Reshaping a minibinder against TerE

The target is TerE, a tellurium resistance protein from Serratia marcescens. Its binding site combines an acidic patch with a stretch of aromatic and aliphatic side chains, bordered by polar loops.

Target sequence: MAVSLVKGGNVSLTKEAPTMNVAMVGLGWDARVTDGQGFDLDASVFAVGEDGKVLSDAHFIFFNNKTSPDGAVEHQGDNRTGEGDGDDEQVKIDLTKVSADIKKLVFAVTIYDAEARKQNFGMVSNSFMRVYNNDNGTEIARFDLSEDASTETAMVFGELYRHGAEWKFKAVGQGFAGGLAALASQHGVNI

Starting binder, 63 residues: RRRRSARQAREVEAMEPVLARLRRAKARGERKTRERWLSLIDLDALAEDHQFLVRFMVRRILQ

The two are predicted to dock like this:
Amino acid sequence: MAVSLVKGGNVSLTKEAPTMNVAMVGLGWDARVTDGQGFDLDASVFAVGEDGKVLSDAHFIFFNNKTSPDGAVEHQGDNRTGEGDGDDEQVKIDLTKVSADIKKLVFAVTIYDAEARKQNFGMVSNSFMRVYNNDNGTEIARFDLSEDASTETAMVFGELYRHGAEWKFKAVGQGFAGGLAALASQHGVNI
Amino acid sequence: RRRRSARQAREVEAMEPVLARLRRAKARGERKTRERWLSLIDLDALAEDHQFLVRFMVRRILQ
Repeated sequence: MAVSLVKGGNVSLTKEAPTMNVAMVGLGWDARVTDGQGFDLDASVFAVGEDGKVLSDAHFIFFNNKTSPDGAVEHQGDNRTGEGDGDDEQVKIDLTKVSADIKKLVFAVTIYDAEARKQNFGMVSNSFMRVYNNDNGTEIARFDLSEDASTETAMVFGELYRHGAEWKFKAVGQGFAGGLAALASQHGVNI
Repeated sequence: RRRRSARQAREVEAMEPVLARLRRAKARGERKTRERWLSLIDLDALAEDHQFLVRFMVRRILQ
């Protein structure tokens, strides 16, 4: 039932789930290693317009700036109830509230304290991005990141974007140099 | 099962009381109080990405 995407692939969420108004984006990874520090990732969203840049700094969504100005994009923070099996980070998106000026939601992940821990995305196991219908919990689409993806510590995992009257999910899985600050600057966030 | 590291959570959470006080002082126009809370932020104690995030949050509060 759910569509499994490969890197560079895409799917129409609107066609796969025509009645969905509220999507949930789940991101997960394997936090444990045999020896050494576990992996701890932060999820961020850039809500960008036609030029690929955020409309304002308020459109940079993360654990301490949880809700976009239009109320459509809401970072869920820590989930201590155990809901959403396997997801470590969740972002709720009311597709009906997304401002018309927002053309794309870019989902970025960064490895916390990666330099001190000597970690990069090539070392992270079983990471994924998935979209499910918030109303009934049905998974619509999923991208599992393959091994040996990157030597970088910041990544665009995937994107939700407008295409005509539809919303689509694109699997990206591309690493970026310079950590979160550089990635945020690339998307128009004031440094 | 899978959680943020306790170290990461504590660093960010430790800054939130200072940021909340900074927001309140800004909203009330209490410039001296605002400057005192701002002076308590120790960016060098944070992981580099979190230094960026705290700078970002402070800028938004003070704008």

All structures and binding effects described here are computed, not measured.

At the outset, binder R2 and R4 form salt bridges with the acidic patch, and the first helix passes target Y112 and F63. The third helix lays F52, L53 and F56 across target F60, F62 and their neighbors. Each variant makes swaps in the parent, the best binder so far.

Would R4->D, E11->L and D49->F loosen the binder's hold on the target or tighten it? Neither, by prediction, so the parent stays. Reversing the charge in the binder's opening loop forfeits salt bridges to target D42, D78 and E89. Meanwhile, binder L11 and F49 trade hydrogen bonds for packing against target F63 and Y112, which may compensate as the pose shifts.

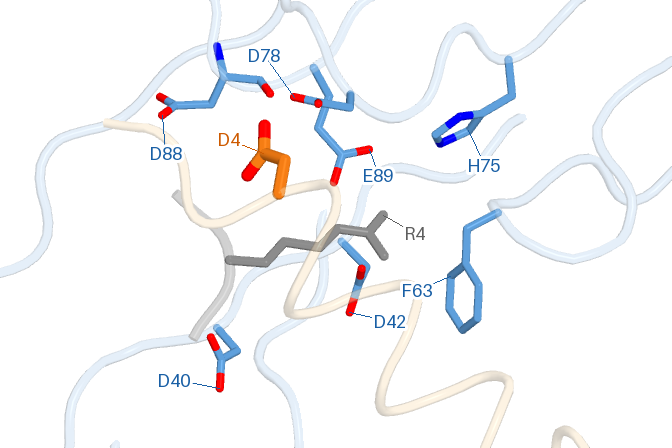
R4->D near target D42, D78 and E89, with the old side chain gray, the new one orange and target residues blue. The close-ups each come from a single predicted structure, whose polar contacts are dashed; some don't hold up in repeat predictions, and the text doesn't count them.

Which way do A47->T and L53->Y shift affinity? It is predicted to stay about level, and neither swap is kept. Threonine adds a hydrogen bond to target Y112, while tyrosine retains target F62, F63 and L180 but loses F60. The binder moves and gives up hydrogen bonds elsewhere, perhaps cancelling any gain.

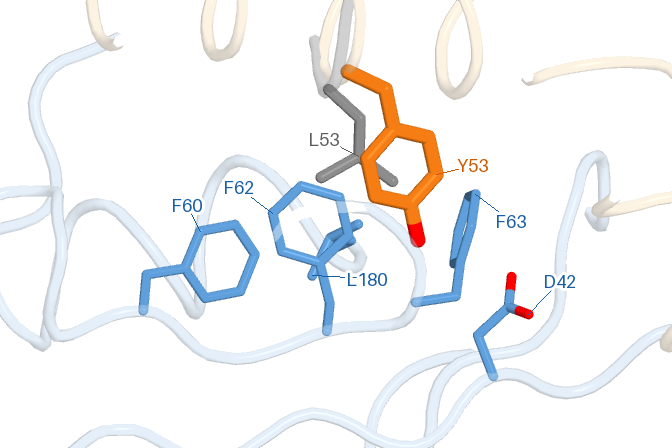
L53->Y beside target F60, F62, F63 and L180.

How would you rate Q8->R, M57->E and R60->Q? Harmful, the predictions suggest. In the parent these positions touch target Y112, F62 and A58, respectively. A carboxylate beside the F62 ring may be unwelcome, but the variant has no reliable placement from which to judge.

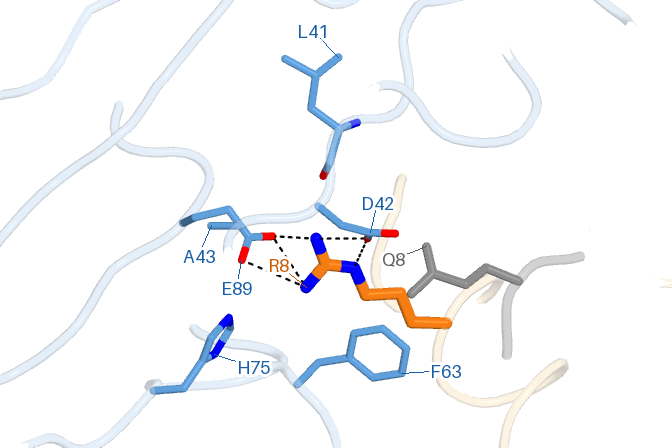
Q8->R near target D42, F63 and E89, with the parent overlaid on the new pose.

Would Q8->E, F56->H and M57->A help or hurt? They hurt predicted binding. Binder F56 and M57 both cover target F62, so a more polar ring and a shorter side chain could thin that cover. The new pose is uncertain, and no single swap can be blamed.

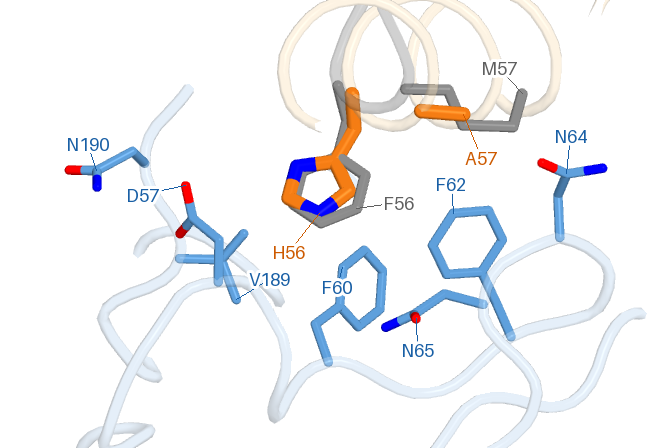
F56->H and M57->A near target F60, F62 and N64.

Where does affinity go with S5->D and D49->F? Sharply downward in the prediction, with no settled pose. Binder S5 hydrogen-bonds to target D40 and R117, and aspartate there might be repelled by D40. Binder D49, which bonds to the backbone of target L180, has already been replaced this way without net cost, though alongside different swaps.

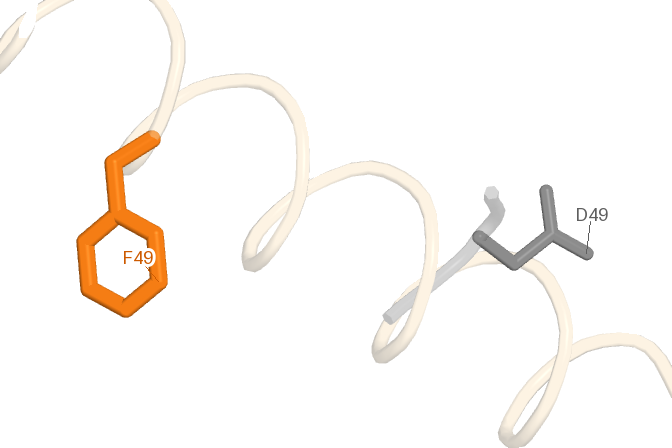
D49->F with the parent overlaid on the new pose and no target residue close enough to draw.

What is your verdict on L53->Q and R59->M? Very harmful, as modelled. Glutamine puts a polar amide where leucine nestles among target F60, F62 and F63. Methionine cannot reproduce arginine's hydrogen bonds to the backbone of target N190 and I191. Either loss could explain why the variant finds no convincing fit.

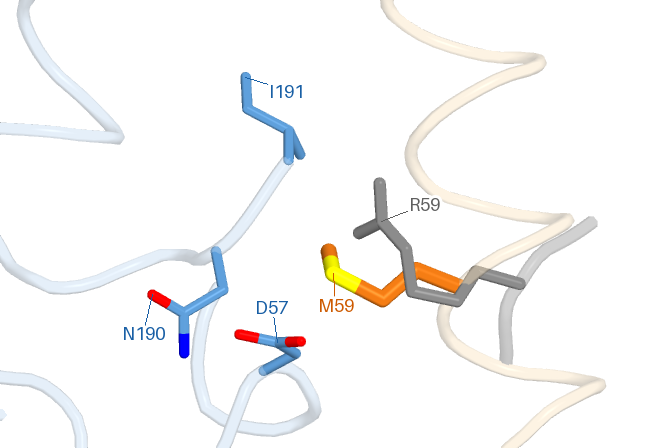
R59->M near target D57, N190 and I191.

Is the binder better or worse with S5->L, L53->V and R60->S? Far worse, by prediction, and its placement is unclear. Leucine lacks the hydroxyl that bonds to target R117, valine may fall short of the target's phenylalanines, and serine may not reach target N65 as arginine does.

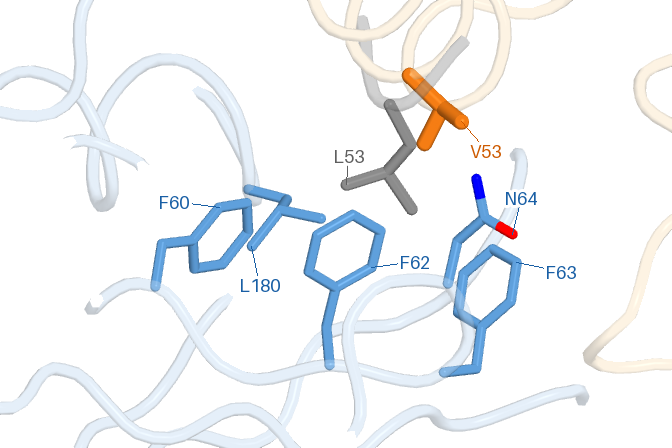
L53->V beside target F60, F62, F63 and L180.

In which direction do Q8->Y, R55->L and F56->H move affinity? Strongly upward, in the prediction, and this variant becomes the parent. Binder Y8 keeps glutamine's contact with target Y112, extends to D40 and hydrogen-bonds to D42. A ring tipped with a hydroxyl plausibly suits this junction of aromatic and acidic residues. Binder H56 keeps the old ring's partners except target V189, and position 55 has no lasting contact before or after. Binder R7 also gains a salt bridge to target D113. Tyrosine is a tempting explanation, but it is not tested alone.

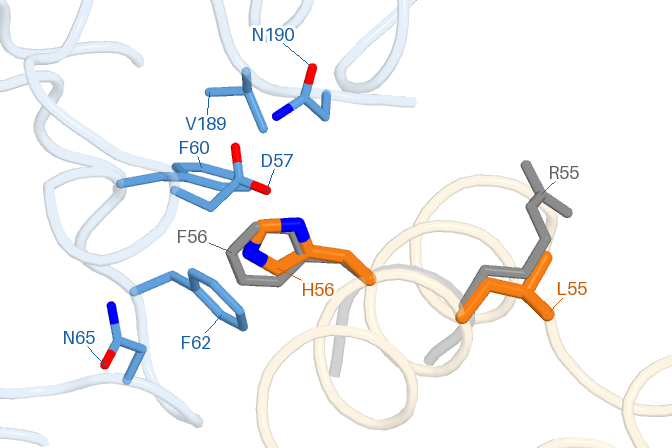
F56->H and R55->L, with target D57, F60 and F62.

How do Y8->N and H56->Y rate? Very harmful to predicted binding, leaving no dependable pose. Asparagine is probably too short to span target D42 and Y112, while tyrosine may crowd histidine's place against target D57, F60 and F62.

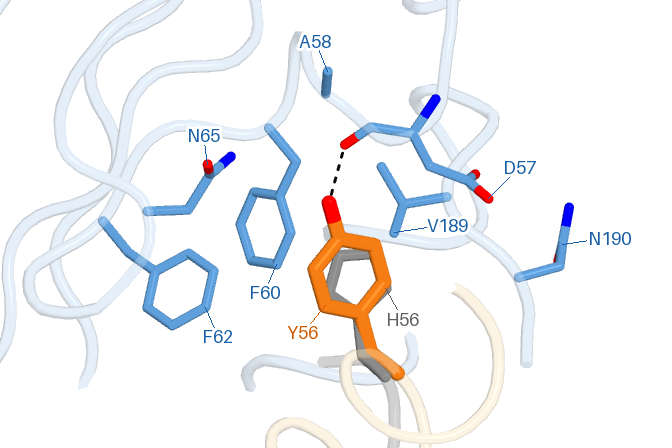
H56->Y near target D57, F60 and F62.

Would R4->K, Y8->Q and R59->Y strengthen or weaken binding? They are expected to weaken it greatly. Lysine keeps the charge that pairs with target E89, but the ring beside target Y112 goes, as does the charge that pairs with target D57. Without a trustworthy pose, these costs remain inferences.

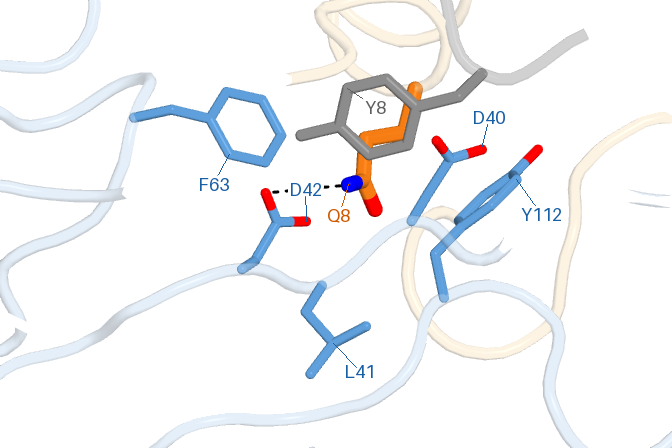
Y8->Q near target D40, D42 and Y112.

What happens to affinity with R23->S, M57->D and R60->K? It is predicted to drop. Serine loses a hydrogen bond to the backbone of target N64. Aspartate bonds to N64 but abandons methionine's packing against target F62, while lysine preserves the bond to target N65. The new polar contact apparently fails to repay the losses.

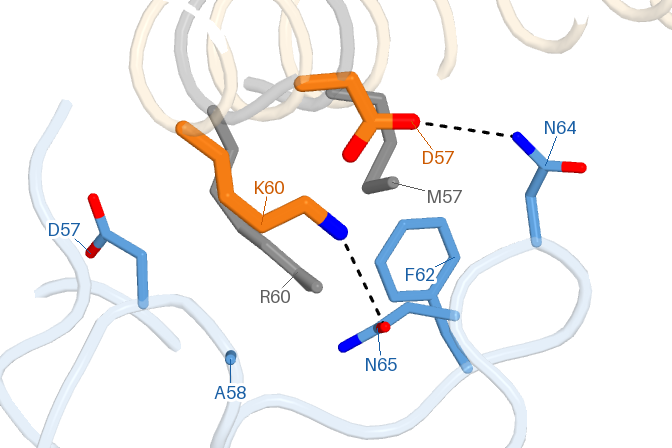
R60->K and M57->D near target F62, N64 and N65.

How would you judge E13->R, V54->M and R60->L? Beneficial, as modelled, and all three pass into the new parent. Leucine gives up the hydrogen bond to target N65 but still rests against D57 and A58, and binder H56 gains a bond to the backbone of target D57. Positions 13 and 54 make no persistent target contact, so the contacts cannot explain any part they play.

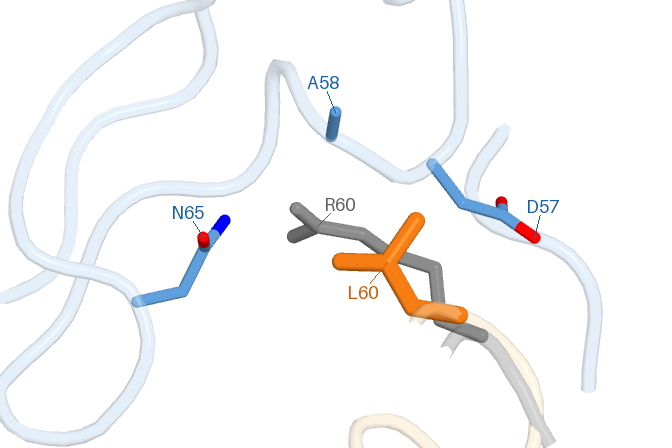
R60->L beside target D57, A58 and N65.

Do R1->Y, H50->L and R59->Y improve binding or impair it? They impair it badly, by prediction. Binder Y1 gains packing and backbone hydrogen bonds around target F39, D40 and L41. However, binder L50 loses target F63, and Y59 leaves the target's chain end for D57. Elsewhere, binder S5 loses its bond to target R117, and Y8 its packing against target D42. New contacts may come at the expense of more useful ones.

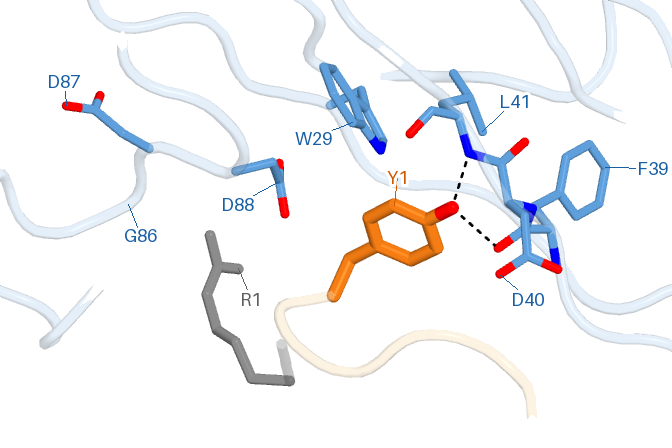
R1->Y near target W29, F39, D40 and L41.

Which way does affinity move with H50->L and L53->M? Slightly upward, in the prediction, making this the parent. In the third helix, L50 keeps target Y112 but loses F63, and flexible M53 keeps target F62, F63 and L180 but loses F60. Binder R2 regains a salt bridge to target D88, though the contacts do not clearly explain the small gain. Leucine at 50 is evidently tolerable in this company.

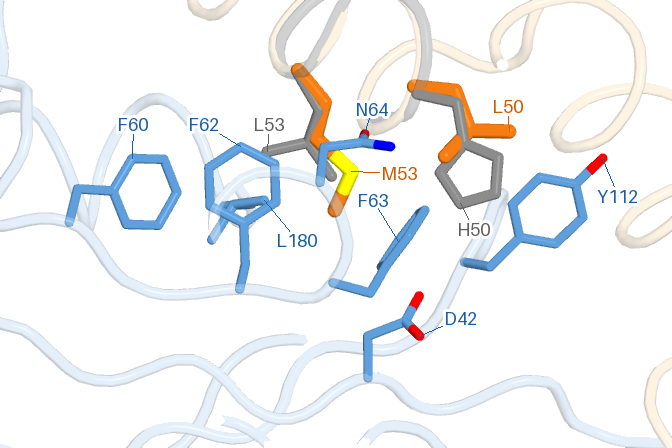
L53->M and H50->L among target F62, F63, Y112 and L180.

What rating do M15->Y, F52->L and L60->N earn? Very harmful, as computed, with no clear docking position. Binder M15 only grazes the target, whereas F52 sits among target F60, L180, A181, A184 and I191. Leucine may underfill that hydrophobic space, and asparagine may pack less well against target A58.

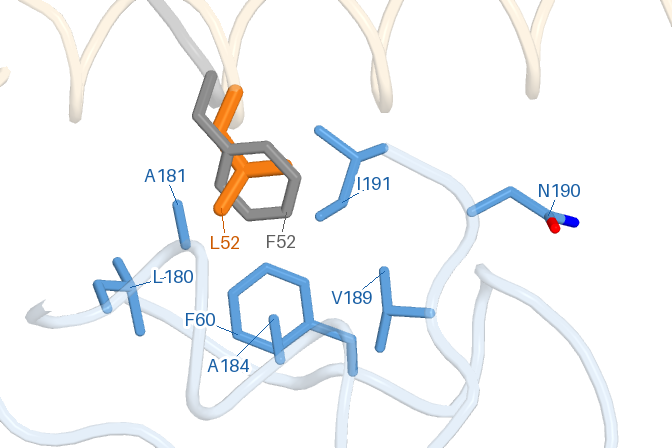
F52->L among target F60, L180, A184 and I191.

Would Y8->R, M53->L and L60->M leave the binder better or worse? Much worse, by prediction, although the local contacts look attractive. Arginine forms salt bridges with target D42 and D78, leucine recovers target F60, and methionine adds target N65. Losses elsewhere, including binder R2's bridge to target D88, may contribute, but do not readily explain so large a fall.

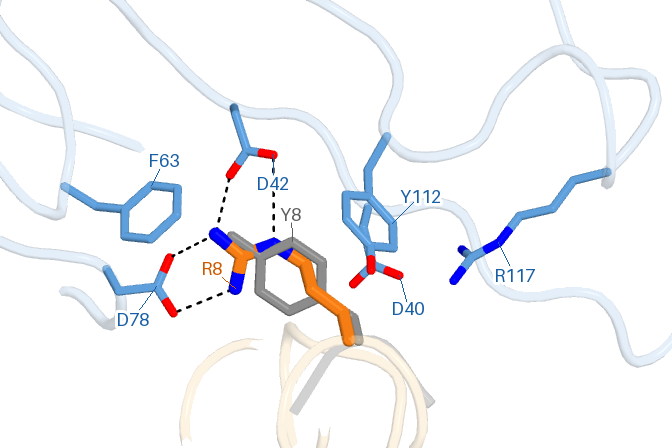
Y8->R near target D40, D42, D78 and Y112.

Where do Y8->E and L60->R take affinity? Steeply downward, as modelled. Glutamate would bring negative charge toward target D40 and D42, and arginine undoes one swap from an earlier improvement. Repulsion is plausible, but the pose is too uncertain to confirm it.

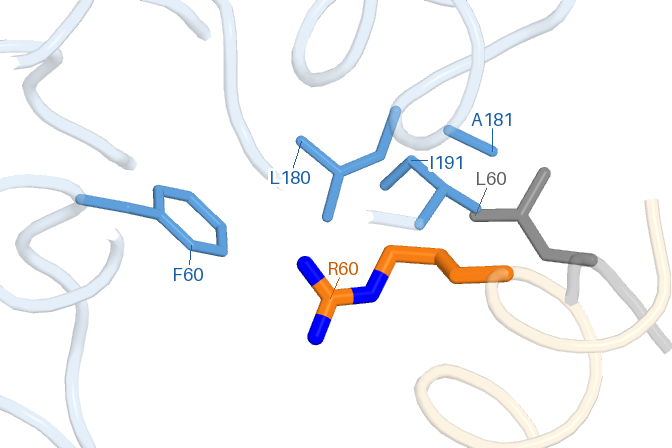
L60->R near target F60, L180 and I191, with the parent overlaid on the new pose.

How should Y8->L and D49->M be rated? Very harmful to predicted binding, with the binder's placement unresolved. Leucine cannot supply tyrosine's hydrogen bond to target D42. Binder D49 only brushes the target around Y112 and L180, which points suspicion toward position 8 without isolating it.

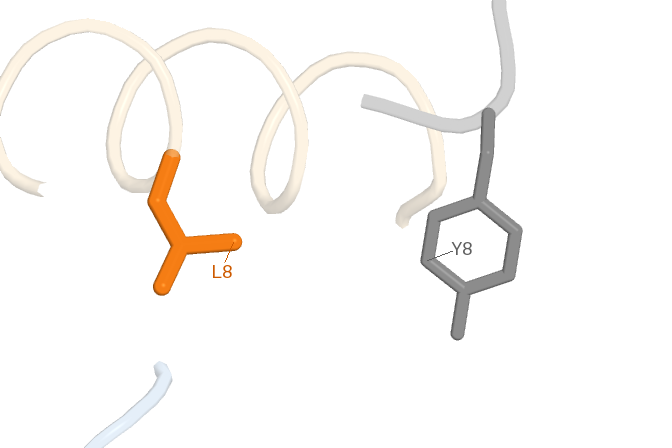
Y8->L with the parent overlaid on the new pose and no target residue within drawing range.

The best design overall carries Q8->Y, E13->R, H50->L, L53->M, V54->M, R55->L, F56->H and R60->L. It has a confidently modelled interface and is predicted to bind far better than the starting binder.

Final sequence: RRRRSARYAREVRAMEPVLARLRRAKARGERKTRERWLSLIDLDALAEDLQFMMLHMVRLILQ

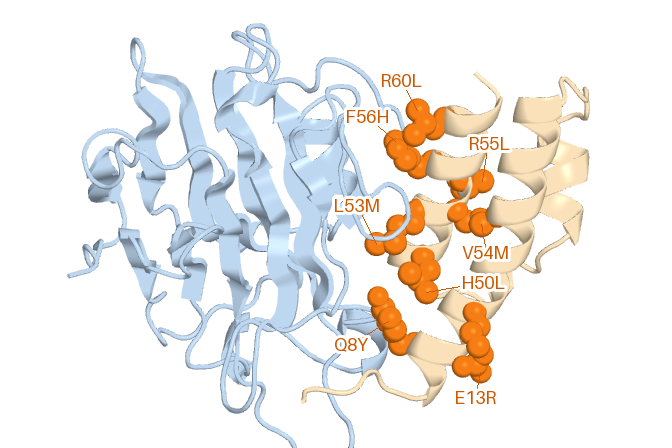
The final complex, with the target pale blue, the binder pale orange and side chains that differ from the start as orange spheres.

The predictions favor tyrosine at binder position 8, spanning target D40, D42 and Y112. Every variant that removes it fares far worse, though always with other swaps. Around it, they favor arginines at 2, 4 and 7 facing the target's carboxylates, and a small hydrogen-bonding serine at 5.

Along the binder's third helix, they favor phenylalanine at 52, sizable hydrophobic side chains at 53 and 57, and leucine at 50 and 60, with H56 and R59 bonding to the target's backbone. They argue against combinations that put acids at 5, 8 or 57, shrink 52 or 53, or remove R59. Added contacts alone are a poor guide, especially when established ones disappear.